# Reading substitutions in a minibinder against Campylobacter LolA

The target is the outer membrane lipoprotein carrier protein LolA, from Campylobacter.

Target sequence: MKKIAIIFSLAASLMGLDFNEIKSQIKTQNISGDFAQTKFLSGFNVEFKSYGKFELSQSELLYDTLSPIAVSIVINERGIFQKSGNQLIKIDQNFDKKLFLSIIKLDKAELEKEFIFKISGDKNNWKIELTPKNVLLKQIFTRILVGGDKFVRKIVLNEVSGDKTVNDFYNVK

Starting minibinder: NEEDEAMAYIIAKVAQAILNSFRNDAFRRVQALRERGASDEEIEEEIEKQKKKMEKVLPVLKKLLRIYFESNQ

In silico complex, binder last:
């Protein structure tokens, strides 16, 4: 049996969800876990799956794909690197740590230049819809969806081409 | 600022997800093209297309990741 008060309360909650209500519970430091990625290539009507581990720390972001092809991406203050054996090969040759640290005074306003944010759900099952505002991103993505609780649990990338990527994060700590 | 840290973290996860999705796209598309009997020229064109796609997003990804590392200082 549906009560009008219950339906109205749920709808009002979803429309009124404030990021302040979810931000204090999200763990943002020293996070690690497993990921599964499914990429759907719409033009070929095929899916590709990959699996691995991730780590996020104050100084480094690691994305260690283990299957089907072992490859690691390391992101730190010096740039974006691909791991090759014991060596890091810089993927972005224009990244300069000194320039990165000394020039940029980015704030919330800079993030709002990149995306329109729509927030829904509740603190234990929140969703954020990101619609690109950046001209380059608009050419590639129609919409990005992020879901989570204490942790980010899912990221969906919807591309203009019709391609879709689903990232599931599990065993997160 | 707590709001900035949480949003910067979420945006860093998005940037990381984009990077990891795209870095293997050339391989994935080449595999699909070969299964459809594409010519070597078609395959070379697709590889170049995927490299240009990555080059297009890298500046934006760097900007998003910069926000994350600044929020942790």
């Amino acid at each position: 049996m549906k009560k009008i008060a219950i339906i109205f309360s749920l709808a009002a909650s979803l429309m009124g969800l404030d990021f302040n209500e979810i931000k204090s519970q999200i763990k943002t430091q020293n996070i690690s876990g497993d990921f599964a990625q499914t990429k759907f290539l719409s033009g070929f009507n095929v899916e590709f799956k990959s699996y691995g581990k991730f780590e996020l720390s104050q100084s480094e972001l690691l994305y260690d794909t283990l299957s089907p092809i072992a490859v690691s991406i390391v992101i730190n203050e010096r740039g974006i690197f691909q791991k090759s054996g014991n060596q890091l090969i810089k993927i972005d040759q224009n990244f300069d740590k000194k320039l990165f640290l000394s020039i940029i005074k980015l704030d919330k306003a800079e993030l709002e230049k990149e995306f329109i944010f729509k927030i829904s759900g509740d603190k234990n099952n929140w969703k954020i819809e990101l619609t690109p505002k950046n001209v380059l991103l608009k050419q590639i993505f129609t919409r990005i969806l992020v879901g989570g609780d204490k942790f980010v649990r899912k990221i969906v990338l919807n591309e203009v081409s019709g391609d879709k990527t689903v990232n599931d994060f599990y065993n997160v700590k | 600022n707590e709001e900035d840290e949480a949003m910067a973290y979420i945006i860093a996860k998005v940037a990381q997800a984009i990077l990891n999705s795209f870095r293997n796209d050339a391989f994935r598309r080449v595999q699909a093209l070969r299964e459809r009997g594409a010519s070597d020229e078609e395959i070379e064109e697709e590889i170049e297309k995927q490299k240009k796609k990555m080059e297009k997003v890298l500046p934006v990804l760097k900007k998003l990741l910069r926000i994350y590392f600044e929020s942790n200082q």

Every structure and binding outcome here is a computational prediction, with no assay behind it.

## 1. What does L58F do to the starting design?

L58F is predicted to be tolerated, leaving binding about the same. In the binder's second helix, Leu58 only grazes the target's Ile80, while phenylalanine rests against Ile80, Ile91 and Asp92. The extra contact brings no clear benefit, so the starting design remains the template, the best design so far and the basis for the next candidate.

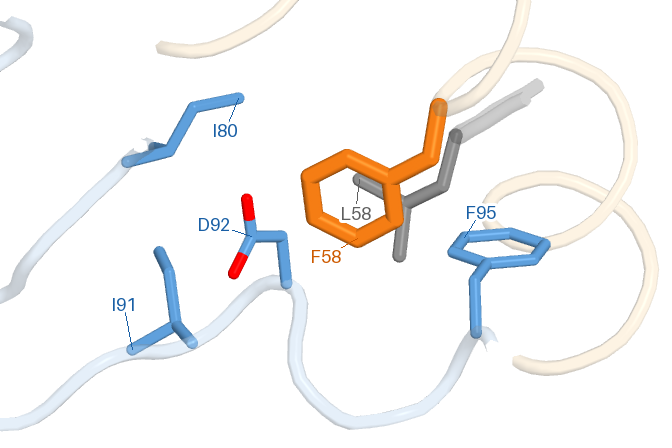
L58F near the target's Ile80, Ile91 and Asp92, with the old side chain in gray, the new one in orange and target residues in blue. Each close-up shows one of several predicted models, with close polar atoms joined by dashes; only those that persist from model to model count as bonds in the text.

## 2. How does I10F fare?

I10F is expected to be a weaker binder and is dropped. Ile10, in the binder's first helix, fits against the target's Phe19, Trp126 and Val146. Phenylalanine keeps Val146 but trades the aromatic partners for Ile128 and Leu130. Both side chains are hydrophobic, so shape probably matters here.

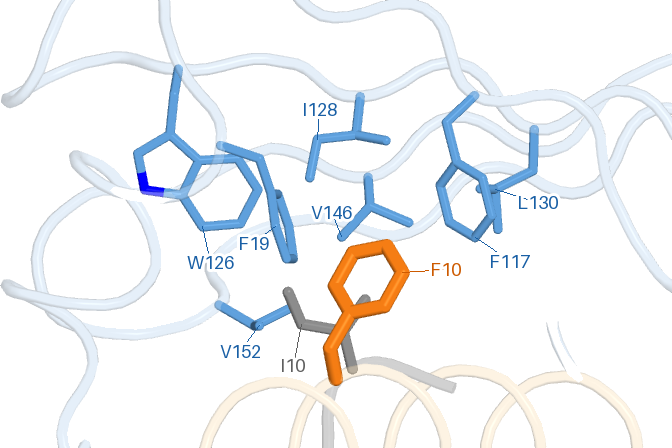
I10F among the target's Phe19, Trp126, Ile128, Leu130 and Val146.

## 3. What happens with A17V?

The modelled interface improves with A17V. In the first helix, Ala17 touches only the target's Ile155, whereas valine also reaches Leu157 and Asn167, plausibly filling spare room against the target's strands. Nearby, the binder's Asn20 gains hydrogen bonds to the target's Gln37 and Thr65. This candidate becomes the template.

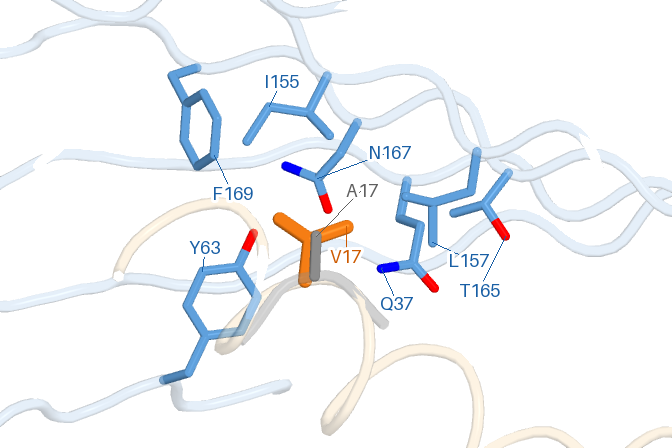
A17V beside the target's Ile155, Leu157 and Asn167.

## 4. What comes of pairing V60K with R66K?

Together, V60K and R66K give a poorer predicted binder. Both sit in the second helix. Lys60 keeps valine's contact with the target's Leu137 and adds Asn134 and a salt bridge to Glu114. Position 66 moves from the target's Ile103 to Phe95, Phe100 and Ile104.

Meanwhile, the binder's Lys53, Lys56 and Leu64 lose contacts, which may outweigh the new salt bridge. Neither substitution can be singled out, and neither is kept.

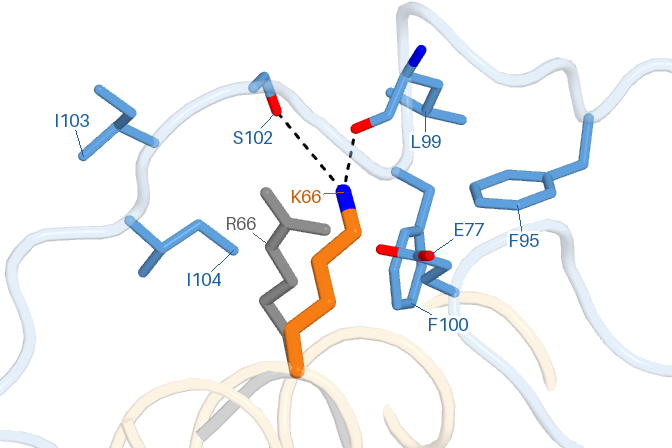
R66K near the target's Phe95, Phe100, Ile103 and Ile104.

## 5. Where do F22A and E70L lead?

F22A with E70L is predicted to destabilize the complex, so the template stands. The binder's Phe22 lies against the target's Ile140, Phe141 and Glu159, and alanine holds none of them. Position 70 only brushes the target with either side chain. The lost aromatic packing is the likelier cause, though the pairing prevents a firm assignment.

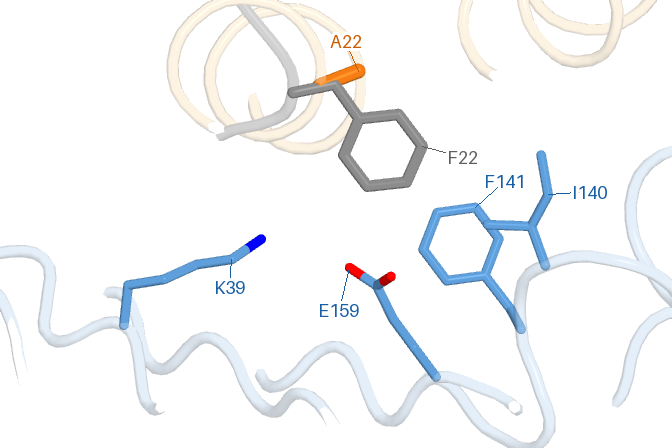
F22A opposite the target's Ile140, Phe141 and Glu159.

## 6. What is the effect of D25L with R28T?

The modelled interface deteriorates sharply with D25L and R28T, and both are discarded. The binder's Asp25 forms a salt bridge with the target's Lys39, while leucine finds no lasting partner. Thr28 still touches the target's Lys39 and Phe48 but lacks arginine's hydrogen bonds to Gln37 and Ser50.

The pair also removes like-charge neighbours, Asp25 near the target's Glu159 and Arg28 near its Lys39. That relief apparently cannot repay the lost polar bonds.

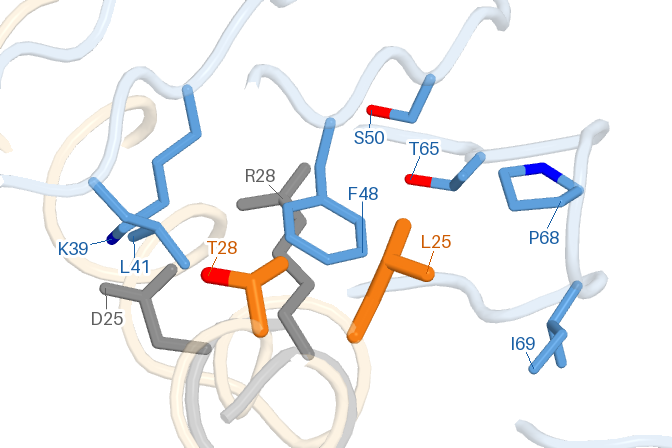
D25L and R28T near the target's Lys39, Phe48 and Ser50.

## 7. How do D4N and Q16N change the picture?

The candidate carrying D4N and Q16N is expected to bind more weakly and is set aside. The binder's Asp4 has only a glancing contact with the target's Lys108, and asparagine has no steady one. Position 16 meets the target's Tyr63 before and after shortening. These small changes do not clearly explain the decline.

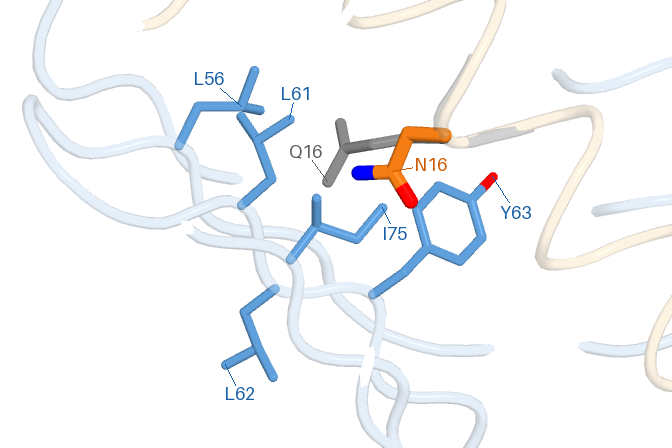
Q16N beside the target's Leu61, Leu62 and Tyr63.

## 8. What does E70Q do?

Predicted binding is essentially unchanged by E70Q. Near the end of the second helix, Glu70 skims the target's Leu106. Glutamine, whose amide can donate a hydrogen bond, bonds to the backbone of the target's Ile104. That seems to count for little here, and the template keeps Glu70.

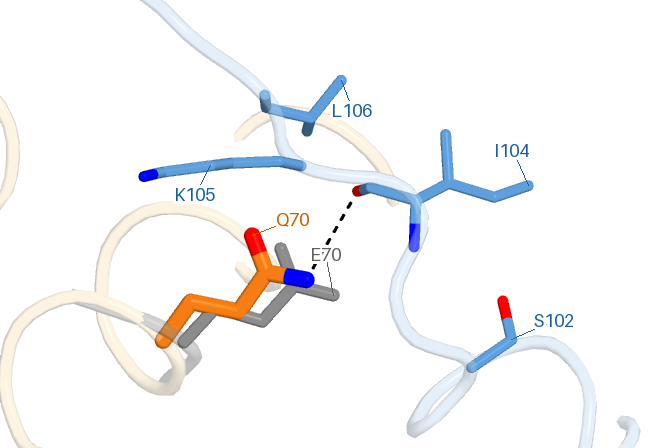
E70Q by the target's Ser102, Ile104 and Leu106.

## 9. How does the complex respond to V57R?

V57R is predicted to be severely damaging and is not adopted. Valine and arginine both contact the target's Ile140 from the second helix, but the binder's Phe22 and Arg23 lose contacts with the target's Glu159 and Ile91. A long, charged side chain probably sits badly beside this hydrophobic patch and disturbs its neighbours.

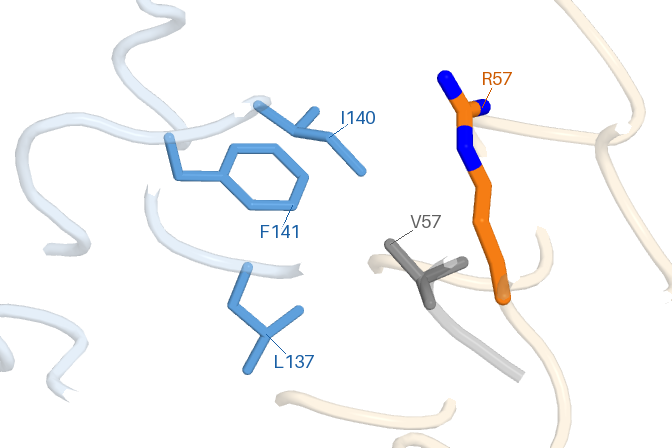
V57R near the target's Leu137, Ile140 and Phe141.

## 10. What follows from V17A and R28F?

A poorer predicted binder results from V17A with R28F, so the template holds. Returning to Ala17 gives up the target's Leu157 and Asn167. Phe28 keeps the target's Lys39 and Phe48 and adds Pro68, but its ring cannot replace the hydrogen bonds to Gln37 and Ser50. Undoing the earlier gain at position 17 could explain the decline, leaving the effect of R28F uncertain.

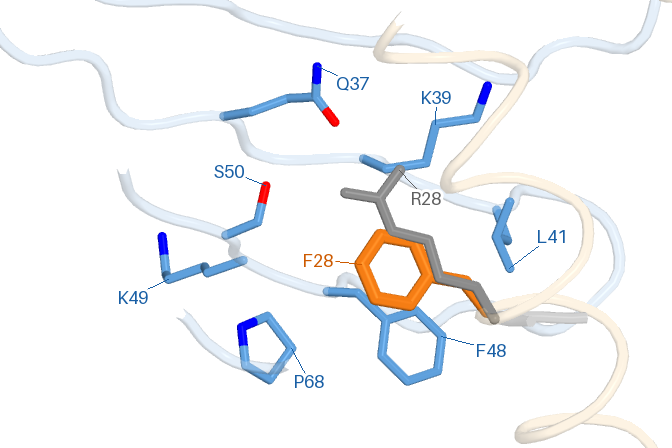
R28F among the target's Gln37, Lys39, Phe48, Ser50 and Pro68.

## 11. What do R36K and L64Y amount to?

R36K and L64Y together are predicted to be tolerated, with no clear gain. Lys36 stays against the target's Phe44 but loses arginine's hydrogen bond to that residue's backbone. Tyr64 keeps leucine's partner, the target's Phe115, adds Leu106 and Leu137, and hydrogen-bonds to Glu114. The effects may cancel, or both may be small. The template is unchanged.

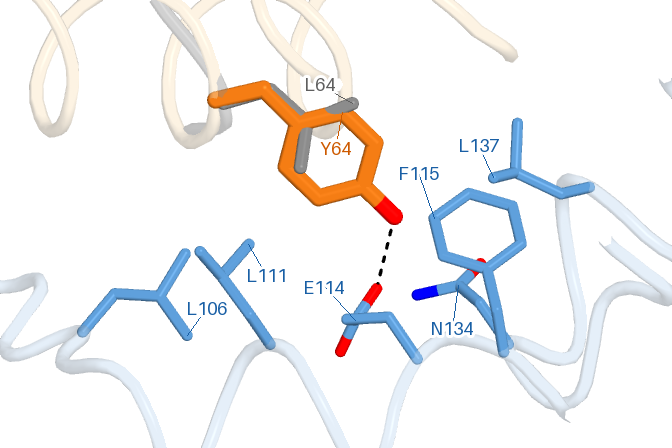
L64Y among the target's Leu106, Glu114, Phe115 and Leu137.

## 12. How do Y9D and R36E play out?

Y9D plus R36E is expected to be a weaker binder and goes no further. The binder's Tyr9 spans the target's Ile26, Thr28, Ile31, Leu56 and Val152, of which aspartate retains only Thr28. Glu36 still touches the target's Phe44, without the backbone hydrogen bond. Replacing a ring with a small acid in a largely hydrophobic pocket looks costly, although the charge reversal at 36 may contribute.

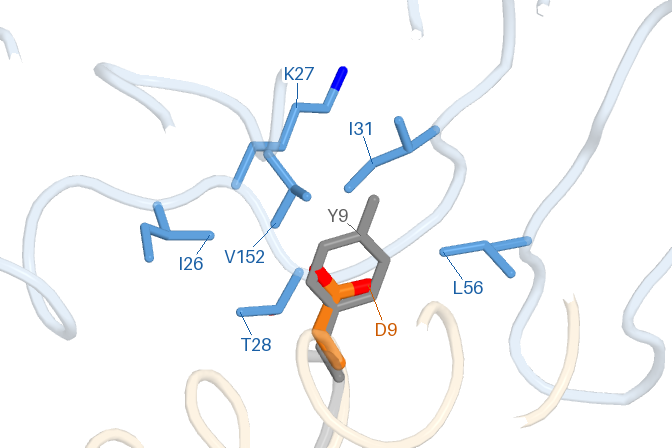
Y9D near the target's Ile26, Thr28, Ile31, Leu56 and Val152.

## 13. What difference does D4K make?

D4K makes little difference to the modelled interface. At the start of the first helix, Asp4 grazes the target's Lys108, and lysine is just as loosely engaged with Leu106 and Asp107. The position seems too peripheral for its charge to matter much. Asp4 stays in the template.

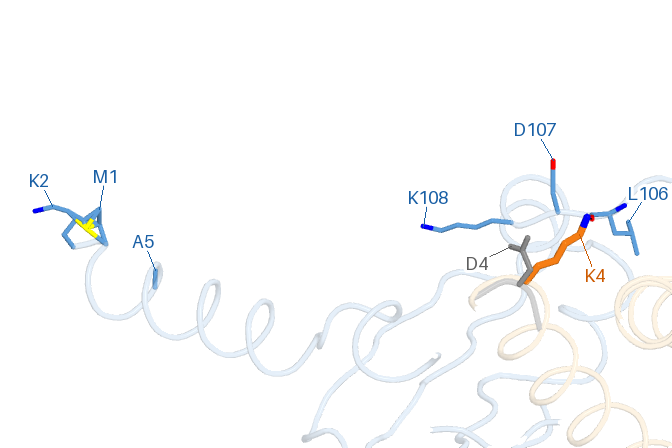
D4K near the target's Leu106, Asp107 and Lys108.

## 14. Where does L58M leave the design?

With L58M, expected binding is on a par with the template, which is retained. The binder's Leu58 now rests on the target's Asp92, and methionine extends to Ile80 as well. As with phenylalanine, the position appears to accept another hydrophobic side chain without rewarding it.

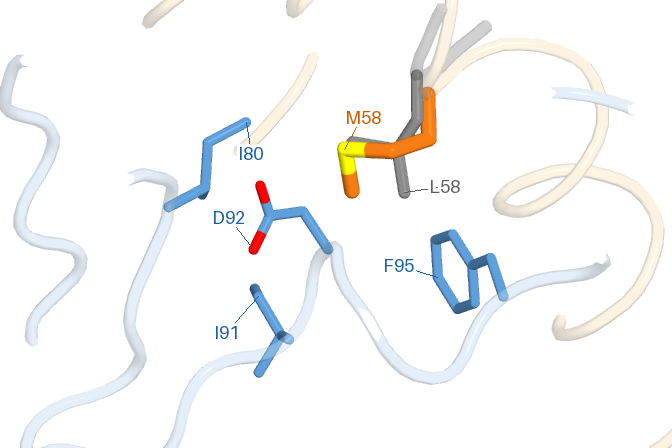
L58M beside the target's Ile80 and Asp92.

## 15. What is the result of L33Q?

L33Q is predicted to destabilize the complex and is left behind. Late in the first helix, Leu33 lies against Phe44 on a target loop, while glutamine makes no lasting contact. The aromatic ring presumably favors a nonpolar neighbour over an amide.

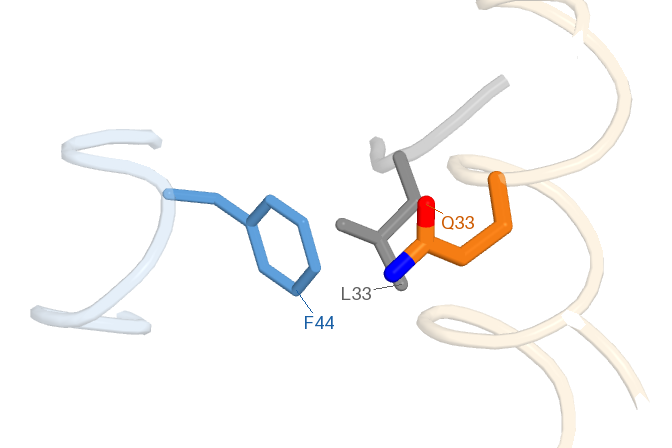
L33Q opposite the target's Phe44.

## 16. What happens when A6M joins F69M?

The combination of A6M and F69M is predicted to be neutral overall. Met6 keeps alanine's contacts with the target's Phe19 and Lys23 and adds Ile22 and Ile26. In the second helix, Met69 keeps the target's Ser59 and Leu61 but loses phenylalanine's reach to Ile75 and Asn76. A gain may be offsetting a loss, and neither substitution is carried forward.

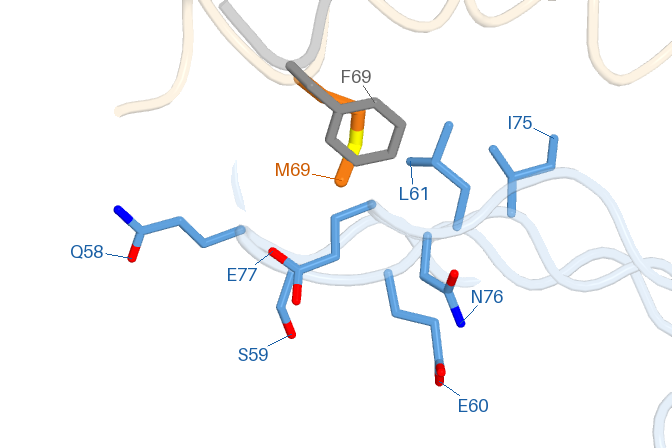
F69M near the target's Ser59, Leu61, Ile75 and Asn76.

## 17. How does Y68K compare?

Y68K is expected to bind about as well as the template. The binder's Tyr68 leans on the target's Leu61, whereas lysine has no steady partner, suggesting that this contact is dispensable. With no advantage to the change, Tyr68 stays.

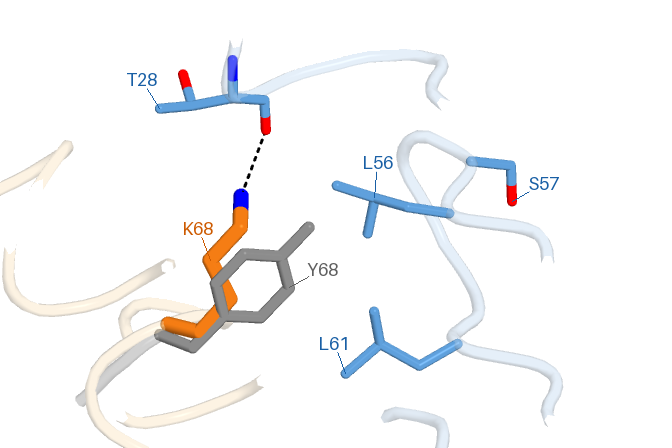
Y68K near the target's Leu56, Ser57 and Leu61.

## 18. What do K13M and E70Q do together?

K13M with E70Q is predicted to be advantageous and becomes the template. In the first helix, Lys13 contacts the target's Leu56 and Phe169. Methionine keeps both and adds Phe54 and Val152. Gln70 replaces glutamate's glancing contact with hydrogen bonds to the backbone of the target's Ser102 and Ile104.

Since E70Q alone changed little, K13M probably supplies most of the gain, though the two may cooperate. Methionine offers lysine's flexibility without putting a charge among hydrophobic residues.

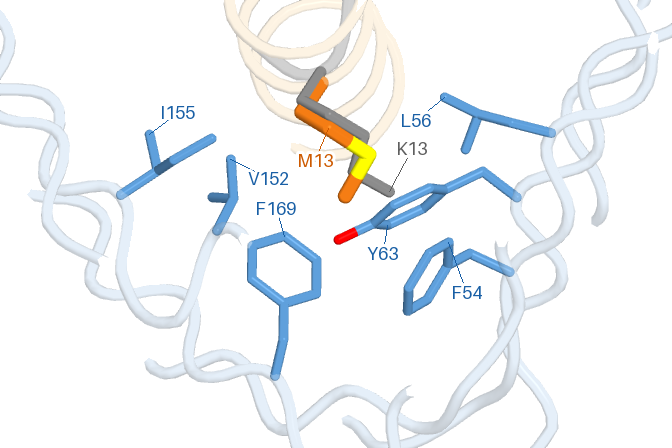
K13M among the target's Phe54, Leu56, Val152 and Phe169.

## The resulting design

The best design carries K13M, A17V and E70Q. It is a far better predicted binder than the start, and its interface is modelled with confidence.

Final minibinder: NEEDEAMAYIIAMVAQVILNSFRNDAFRRVQALRERGASDEEIEEEIEKQKKKMEKVLPVLKKLLRIYFQSNQ

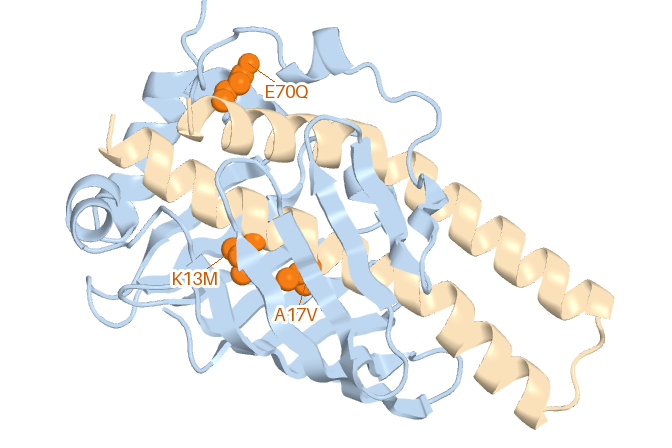
The whole final complex, with the target in pale blue, the binder in pale orange and side chains that differ from the start as orange spheres.

## What LolA wants from a binder

The predictions favor well-fitted hydrophobic side chains along the binder's first helix: Met13 against the target's Phe54 and Phe169, Val17 against Ile155 and Leu157, Ile10 against Phe19 and Trp126, and Leu33 against Phe44. The binder's aromatic Tyr9 and Phe22 also look worth keeping, as do Asp25 for its salt bridge and Arg28 for its hydrogen bonding, although all of these were changed only in pairs.

On the second helix, the predictions favor a compact, nonpolar Val57 beside the target's Ile140. Binder positions 58 and 68 look more forgiving, as does position 4 on the first helix, and glutamine is acceptable at 70.

The changes to avoid, by these predictions, are arginine at 57, a bulky ring at 10, a polar amide at 33, and removing the polar bonds at 25 and 28 together. Extra contacts alone often bring no predicted gain. The modelled improvements come with filling hydrophobic space against the target's strands.